A nanobody against an RNA-binding S4 domain protein

The target was an RNA-binding S4 domain-containing protein from Candidatus Kaiserbacteria.

Target sequence: MEFPLRINKYLAETGISTRRGADVLIAKGIVFVNGKKATIGQMVAKTDNVEVRTSKQAAPTEYTYIAYHKPAGELTFGGSEETERDLLMRLEKEYKVTGLTPVGRLEKANAGLILLTNDGRVTRKLFAAEAEFDREYLVTVDKRMFGAVYAQLERGMKIEREKTKPAKVERIDSKTFRFTIQEGKKHQVKRMLAACGYQIMKLVRLRVATVSLGKMKPGQFRVLKGAELTEFLEALSIK

Starting nanobody, numbered sequentially along the chain: QVQLVESGGGLVQPGRSLRLSCAASGYTIRFGELAWYRQAPGKQRELVASIVPYDITKYADSVKGRFTISRDNGKNTVYLQMNSLKPEDTAVYYCNVDGDEYWGQGTQVTVSS

Structure prediction before any mutation:
Amino acid sequence: MEFPLRINKYLAETGISTRRGADVLIAKGIVFVNGKKATIGQMVAKTDNVEVRTSKQAAPTEYTYIAYHKPAGELTFGGSEETERDLLMRLEKEYKVTGLTPVGRLEKANAGLILLTNDGRVTRKLFAAEAEFDREYLVTVDKRMFGAVYAQLERGMKIEREKTKPAKVERIDSKTFRFTIQEGKKHQVKRMLAACGYQIMKLVRLRVATVSLGKMKPGQFRVLKGAELTEFLEALSIK
Amino acid sequence: QVQLVESGGGLVQPGRSLRLSCAASGYTIRFGELAWYRQAPGKQRELVASIVPYDITKYADSVKGRFTISRDNGKNTVYLQMNSLKPEDTAVYYCNVDGDEYWGQGTQVTVSS
Repeated sequence: MEFPLRINKYLAETGISTRRGADVLIAKGIVFVNGKKATIGQMVAKTDNVEVRTSKQAAPTEYTYIAYHKPAGELTFGGSEETERDLLMRLEKEYKVTGLTPVGRLEKANAGLILLTNDGRVTRKLFAAEAEFDREYLVTVDKRMFGAVYAQLERGMKIEREKTKPAKVERIDSKTFRFTIQEGKKHQVKRMLAACGYQIMKLVRLRVATVSLGKMKPGQFRVLKGAELTEFLEALSIK
Repeated sequence: QVQLVESGGGLVQPGRSLRLSCAASGYTIRFGELAWYRQAPGKQRELVASIVPYDITKYADSVKGRFTISRDNGKNTVYLQMNSLKPEDTAVYYCNVDGDEYWGQGTQVTVSS
């Protein structure tokens, strides 16, 4: 590494971020050179002390809530690919917020709604009390469904020594239905269908509590605002 | 590629403590739900503890007050502090990334007098 060099190149070559991701960190004001905030395009000498200050942050003054349509075939913000971190950084810059994290997860093969927020109260409610909140899925299976199977899904069944709660089924066609449950156990929908002798071919999460995927295509997002946000926070008993 | 490597298991007497570690690579633990599961001989694998963003945790009833899950995002490592160990805690303990089917190799914990 030859000095002097641009600070974003320095951060990239030392493994802290990509060059574009470094510019985002610098714009956030958390990169320091010799104790002073760095600026975009700043040159760094070999003798400079470069640090990224990620110590405890105060609670954000403005909460943000984002609905995101996760594409099938992608990890939920945790893989080694830098594009996932770049998305979060880009959203934080655009909405001038920090601390966005996903709320809950979808398996890599599955698609649909993921909430992002910097409001830990939402994460706590949906994680700690997850069986109290609806999750609605669009389910496509490998073979024709019959009325007795739909009734069984609605009544519940025994999974790991516990009977699943009553659920709601809305039939779409012979292999596709909407399935609303209040279970948060790992692979719950897959396990229920397997107990009935069906393999899931496609799974899309359509709704969490009062927030719906809506018309968002995979990879799209929207910020929760107005009545949608108010209804969501009221459903979680957050003022 | 996601890899999870558990360590810290062993043989201990009842009432003693152990600390398990799970080092992650290819996965950023800051954003995920990480969990410890255990499987005793002849039994199904069961959730012991999990942790999500904001360090919000859940525990199985059998370990509440004795076990503590934590993480160090800087080291990309999840921990399970196991205090007041009982013979019924004897199992292979596994680290897991929720929803993605990534599991560690497991580490044996044996509590025996």

All structures and outcomes described here were computed, and none has been checked by experiment.

The first candidate made the replacement S50→R in the binder's CDR2, and it ranked higher than the starting design. Serine had only grazed the target's F127. In a shifted pose, arginine lay against that ring and formed a salt bridge with the target's E130, while the binder's E33 came into contact with the target's R105. A long side chain with a charged tip probably suited a site where an aromatic ring and an acid sit close together. This candidate became the parent, the best design so far and the basis for further replacements.

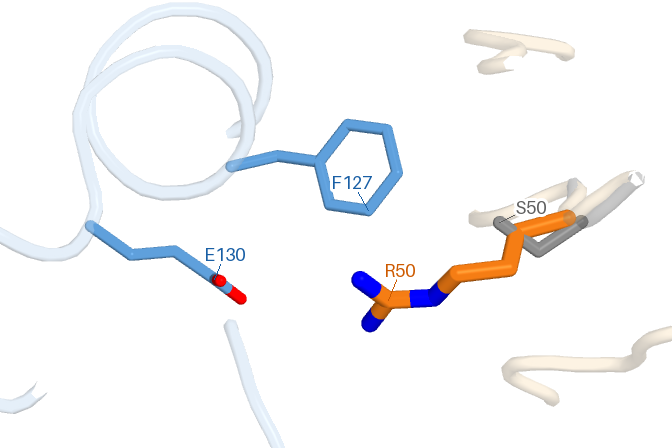
S50→R beside target F127 and E130, with the old binder laid onto the new pose, the old side chain gray, the new one orange and target residues blue. Throughout, dashed lines are the polar contacts of just the one model drawn; some don't hold up in repeat predictions, and the text doesn't count them.

R50→V and P53→L were made together in CDR2, and the candidate ranked far lower. The model could not place it on the target with confidence, so there were no new contacts to interpret. Valine could not supply arginine's charge, and leucine lacked the backbone constraint of the proline that had rested on the target's T101. Either change might have been responsible, and the parent was kept.

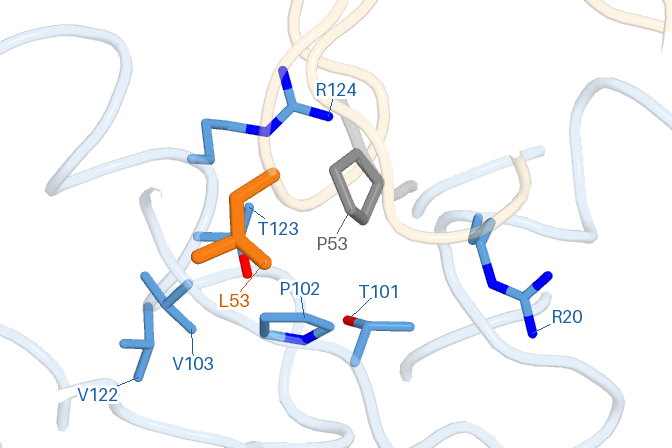
P53→L near target T101, P102 and T123, with the candidate laid onto the parent's pose.

Combining F31→L in CDR1 with K58→R in CDR2 was predicted to be tolerated, with about the same rank as the parent. Like phenylalanine, leucine touched the target's L88 and P102, although it left F77 and met G78 and T101. Arginine preserved lysine's hydrogen bond to the backbone of target F127 and added one to that of A128. The pose moved, and the binder's R50 lost its salt bridge. Each replacement retained the character of its position, which may explain the even result. Neither was carried forward.

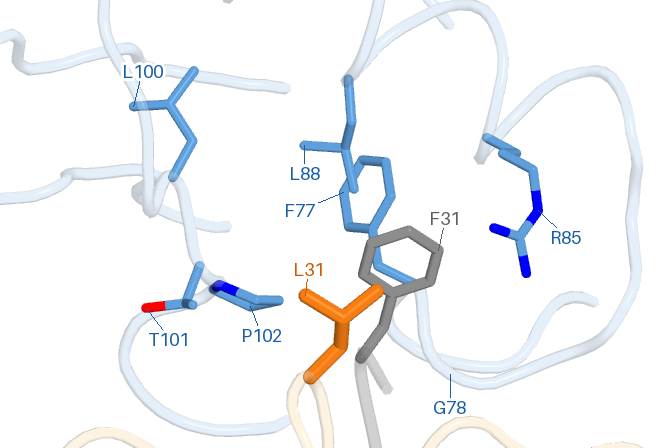
F31→L among target F77, G78, L88, T101 and P102.

With D98→W and G99→A in CDR3, predicted affinity was higher. Aspartate had made a backbone hydrogen bond with the target's R105. Tryptophan instead lay against target R105, K185 and K186, and formed a backbone hydrogen bond with K186. Alanine rested on R105, which glycine had only brushed. As the pose adjusted, the binder's E33 gained a salt bridge with R105 and its D100 a backbone hydrogen bond with K186. Basic side chains have long hydrocarbon stems, and covering them with an indole ring may have been worth more than a nearby negative charge. The two replacements could not be credited separately, and both passed into the new parent.

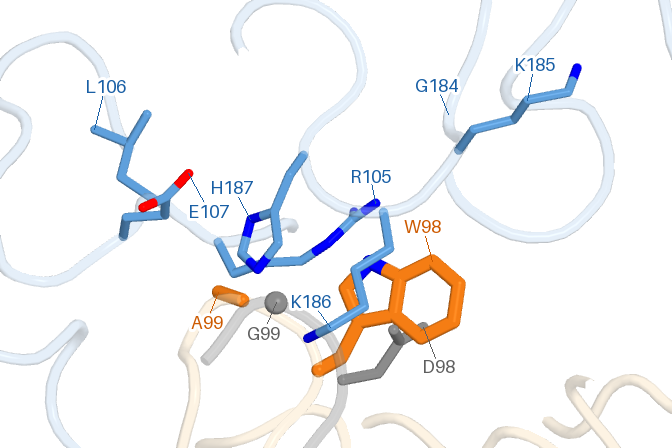
D98→W and G99→A beside target R105, K185, K186 and H187.

The CDR1 pair R30→L and E33→F was predicted to be strongly damaging. In an altered pose, leucine met the target's L25, V52 and T54, where arginine had had no stable partner. Phenylalanine gave up glutamate's salt bridge with target R105 and spread across P102 through R105 and onto F127. Meanwhile the binder's R50 lost both F127 and E130, and its Y54 lost a hydrogen bond to the backbone of target G99. The added nonpolar contacts appeared to come at the expense of CDR2, and the parent stood.

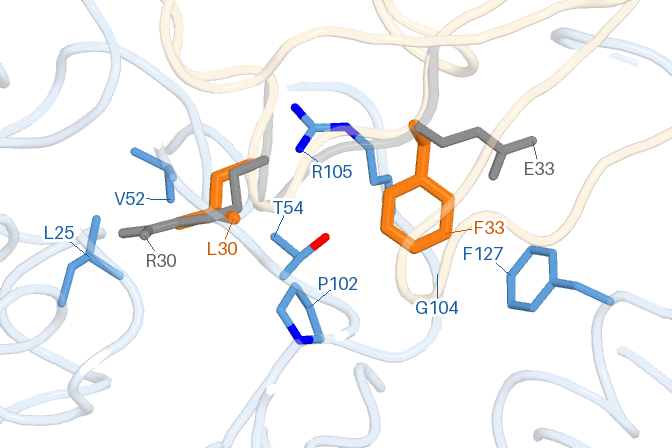
E33→F and R30→L with target L25, V52, T54, P102, R105 and F127, the old binder laid onto the new pose.

Computed binding went down sharply with G26→L in CDR1 and A99→W in CDR3. Leucine touched the target's S80, which glycine had merely skirted. Tryptophan extended alanine's contact with target R105 to K186 and H187, with a backbone hydrogen bond to H187. The binder's Y27 and F31 gained hydrogen bonds to R105, but its E33 lost the salt bridge there, T28 came away from target G78, and W98 from K185. A second bulky ring beside W98 may have crowded the loop, though the leucine could also have contributed. Both were dropped.

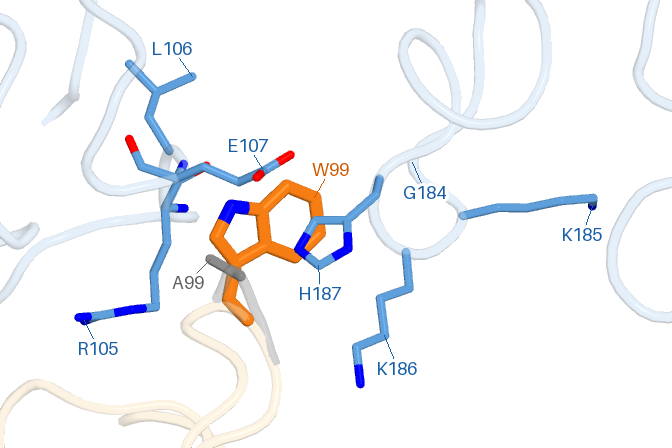
A99→W beside target R105, K186 and H187.

E33→Y, made alone in CDR1, ranked far below the parent. Tyrosine covered the same target stretch that phenylalanine had, from P102 to R105 plus F127, and added hydrogen bonds to the backbone of P102 and G104. Yet the salt bridge with R105 was gone, the binder's R50 again lost F127 and E130, and its Y54 again lost the bond to target G99. This single replacement suggested that a ring at position 33 competed with R50 for F127, so that a residue with more contacts of its own left a poorer interface. The parent retained E33.

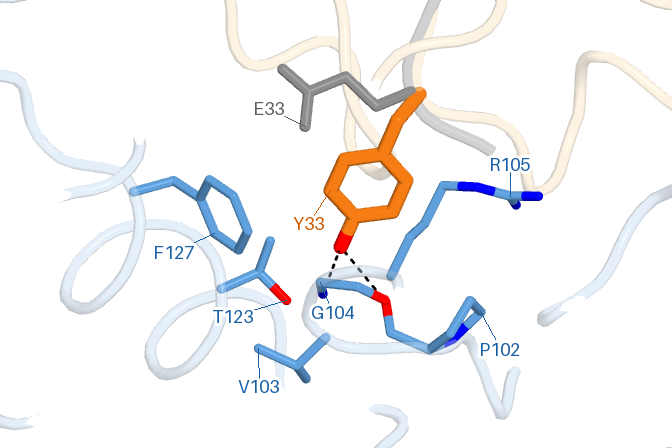
E33→Y against target P102, G104, R105 and F127.

G26→N with E33→W, both in CDR1, was expected to hurt considerably. Asparagine, like glycine, stayed at the fringe of the target's G78 to S80 loop. Tryptophan replaced the salt bridge with nonpolar contact to target G104, R105 and F127. The binder's D100 took up a salt bridge with R105, but its R50 once more lost F127 and E130. All three aromatic residues at position 33 had thus displaced R50, which made the tryptophan the likelier cause. The parent was unchanged.

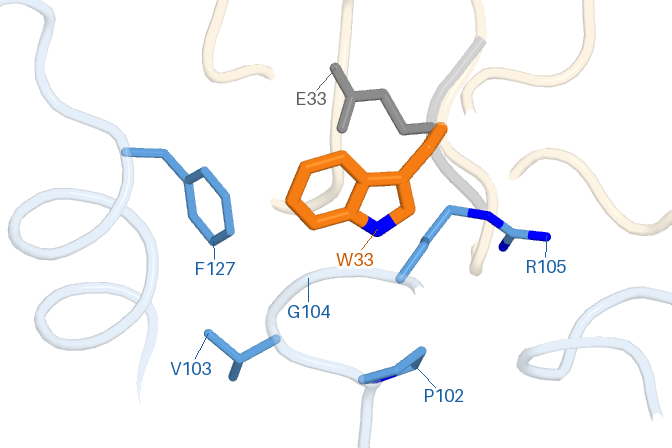
E33→W against target G104, R105 and F127.

Y54→F in CDR2 and E101→D in CDR3 were together predicted to be advantageous. Without the hydroxyl, position 54 lost its hydrogen bonds to the backbone of target G99 and N118, but the ring stayed against N118, G120 and T123 and also met D119. Aspartate exchanged glutamate's hydrogen bond to target H187 for a salt bridge with K186, while still touching H187. In CDR1, the binder's Y27 and F31 gained hydrogen bonds to target R105, and T28 to R85. The E33 salt bridge disappeared, so it was apparently dispensable, as was the hydroxyl. The shorter acid may have been better placed for K186, though its share of the gain was not isolated. This candidate became the parent.

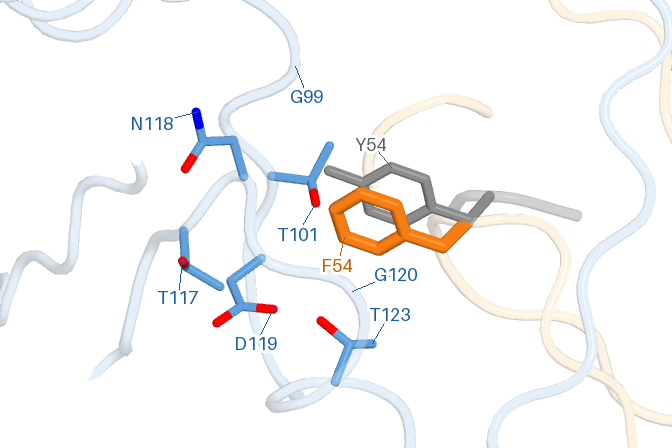
Y54→F beside target G99, N118, D119, G120 and T123.

Predicted affinity was much lower for Y27→F in CDR1 combined with R50→T in CDR2. Phenylalanine still touched the target's G78, but lost L75 and the hydrogen bond to R105. Threonine reached target F127 but had no charge to offer E130. The binder's T28 and F31 also lost their hydrogen bonds to R85 and R105, and the return of the E33 salt bridge did not compensate. The result agreed with the earlier benefit of R50, although the missing hydroxyl at position 27 may have mattered too. Neither replacement was kept.

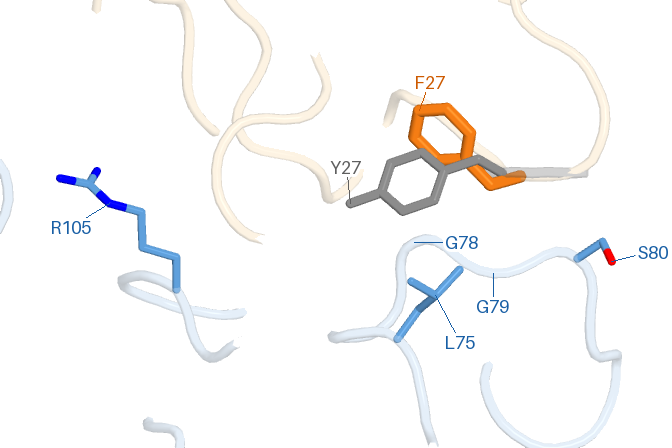
Y27→F near target L75, G78 and R105.

A candidate carrying G32→E in CDR1 and D101→N in CDR3 ranked lower. Glutamate formed a salt bridge with the target's R105, which glycine had scarcely reached, while asparagine reduced the salt bridge with target K186 to a neutral hydrogen bond. The pose shifted, and the binder's T28 lost its hydrogen bonds to G78 and R85, as did F31 its backbone bond to R105. The new ion pair probably did not repay the disturbance of CDR1, the lost charge in CDR3, or both. The parent remained.

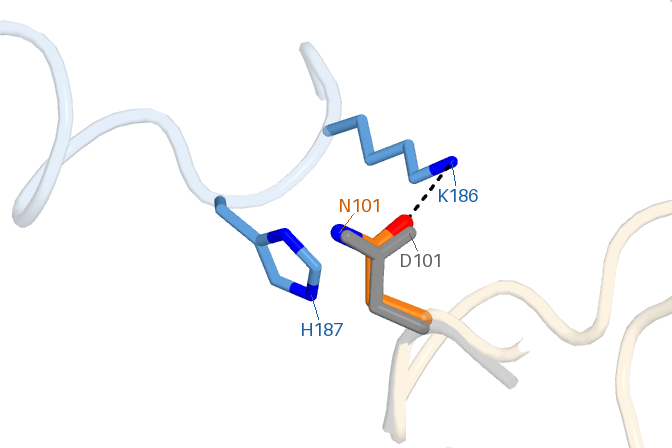
D101→N beside target K186 and H187.

When K58→V in CDR2 was paired with N96→D in CDR3, computed binding went down steeply. Lysine had touched the target's F127 and A128, hydrogen bonded to the F127 backbone and formed a salt bridge with E130. Valine retained only the contact with F127. Aspartate turned asparagine's hydrogen bond with target K186 into a salt bridge, and the binder's T28 lost its bond to R85. Since arginine had been tolerated at position 58, removing the long basic side chain was a plausible cause, but a cost from the added acid could not be excluded. Both were discarded.

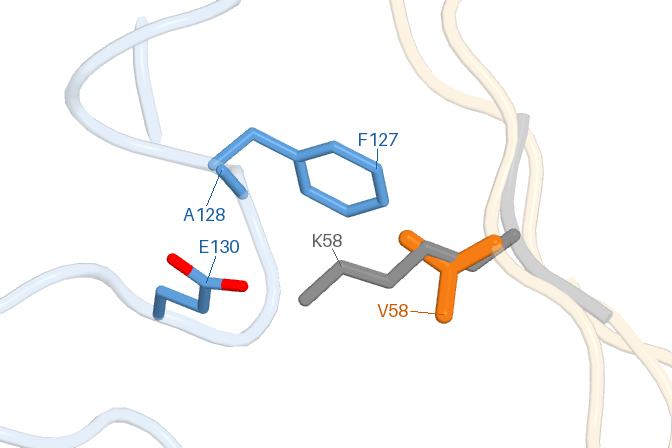
K58→V beside target F127, A128 and E130.

G26→R in CDR1 left predicted affinity about the same. Arginine made only glancing contact with the target's G78 and G79, as glycine had, and with E13. Position 26 seemed to lie at the rim with room to spare, which pointed to A99→W and E33→W as the likelier culprits in the earlier pairs. The parent kept its glycine.

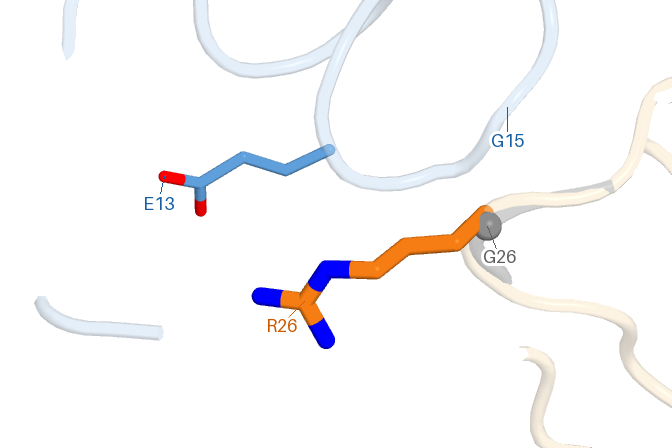
G26→R near target E13 and G15, with the old binder laid onto the new pose.

Y59→F in CDR2 was predicted to be tolerated, ranking about level with the parent. The pose shifted, but neither ring had a lasting contact with the target, so the hydroxyl presumably had little to contribute. The replacement was not carried forward.

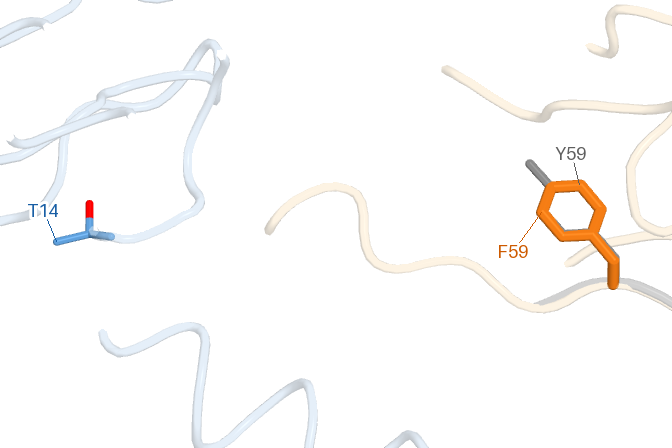
Y59→F shown with target T14.

The best design overall carried S50→R, Y54→F, D98→W, G99→A and E101→D. It ranked far higher than the starting nanobody, and its interface was predicted with confidence.

Final sequence: QVQLVESGGGLVQPGRSLRLSCAASGYTIRFGELAWYRQAPGKQRELVARIVPFDITKYADSVKGRFTISRDNGKNTVYLQMNSLKPEDTAVYYCNVWADDYWGQGTQVTVSS

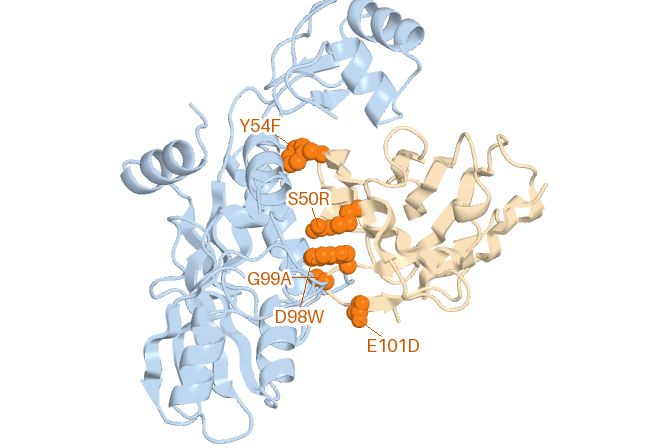
The whole final complex, with the target pale blue, the binder pale orange and the side chains that differ from the start as orange spheres.

The predictions favored a binder that met the target's F127 and E130 with long basic side chains: arginine at position 50, and lysine or arginine at 58. Next to these, the binder's V52, P53, F54 and I56 provided a nonpolar surface for target T101, N118 to G120, T123, R124 and F127, with no evident need for a hydroxyl at 54. In CDR1, the favored arrangement had a hydrophobic residue at 31 against target L88 and P102, with Y27 and T28 hydrogen bonded to R105, G78 and R85. In CDR3, it had tryptophan at 98 along target K185 and K186, a small residue at 99, and N96 and D101 facing K186, although these preferences came from paired replacements.

The predictions argued most clearly against aromatic residues at binder position 33, and more tentatively against short uncharged residues at 50 or 58 and a bulky one at 99. The replacements at 26 and 59 offered no predicted gain. Added contacts, even salt bridges, were not enough when they came with the loss of those that already held CDR1 and CDR2 against the target.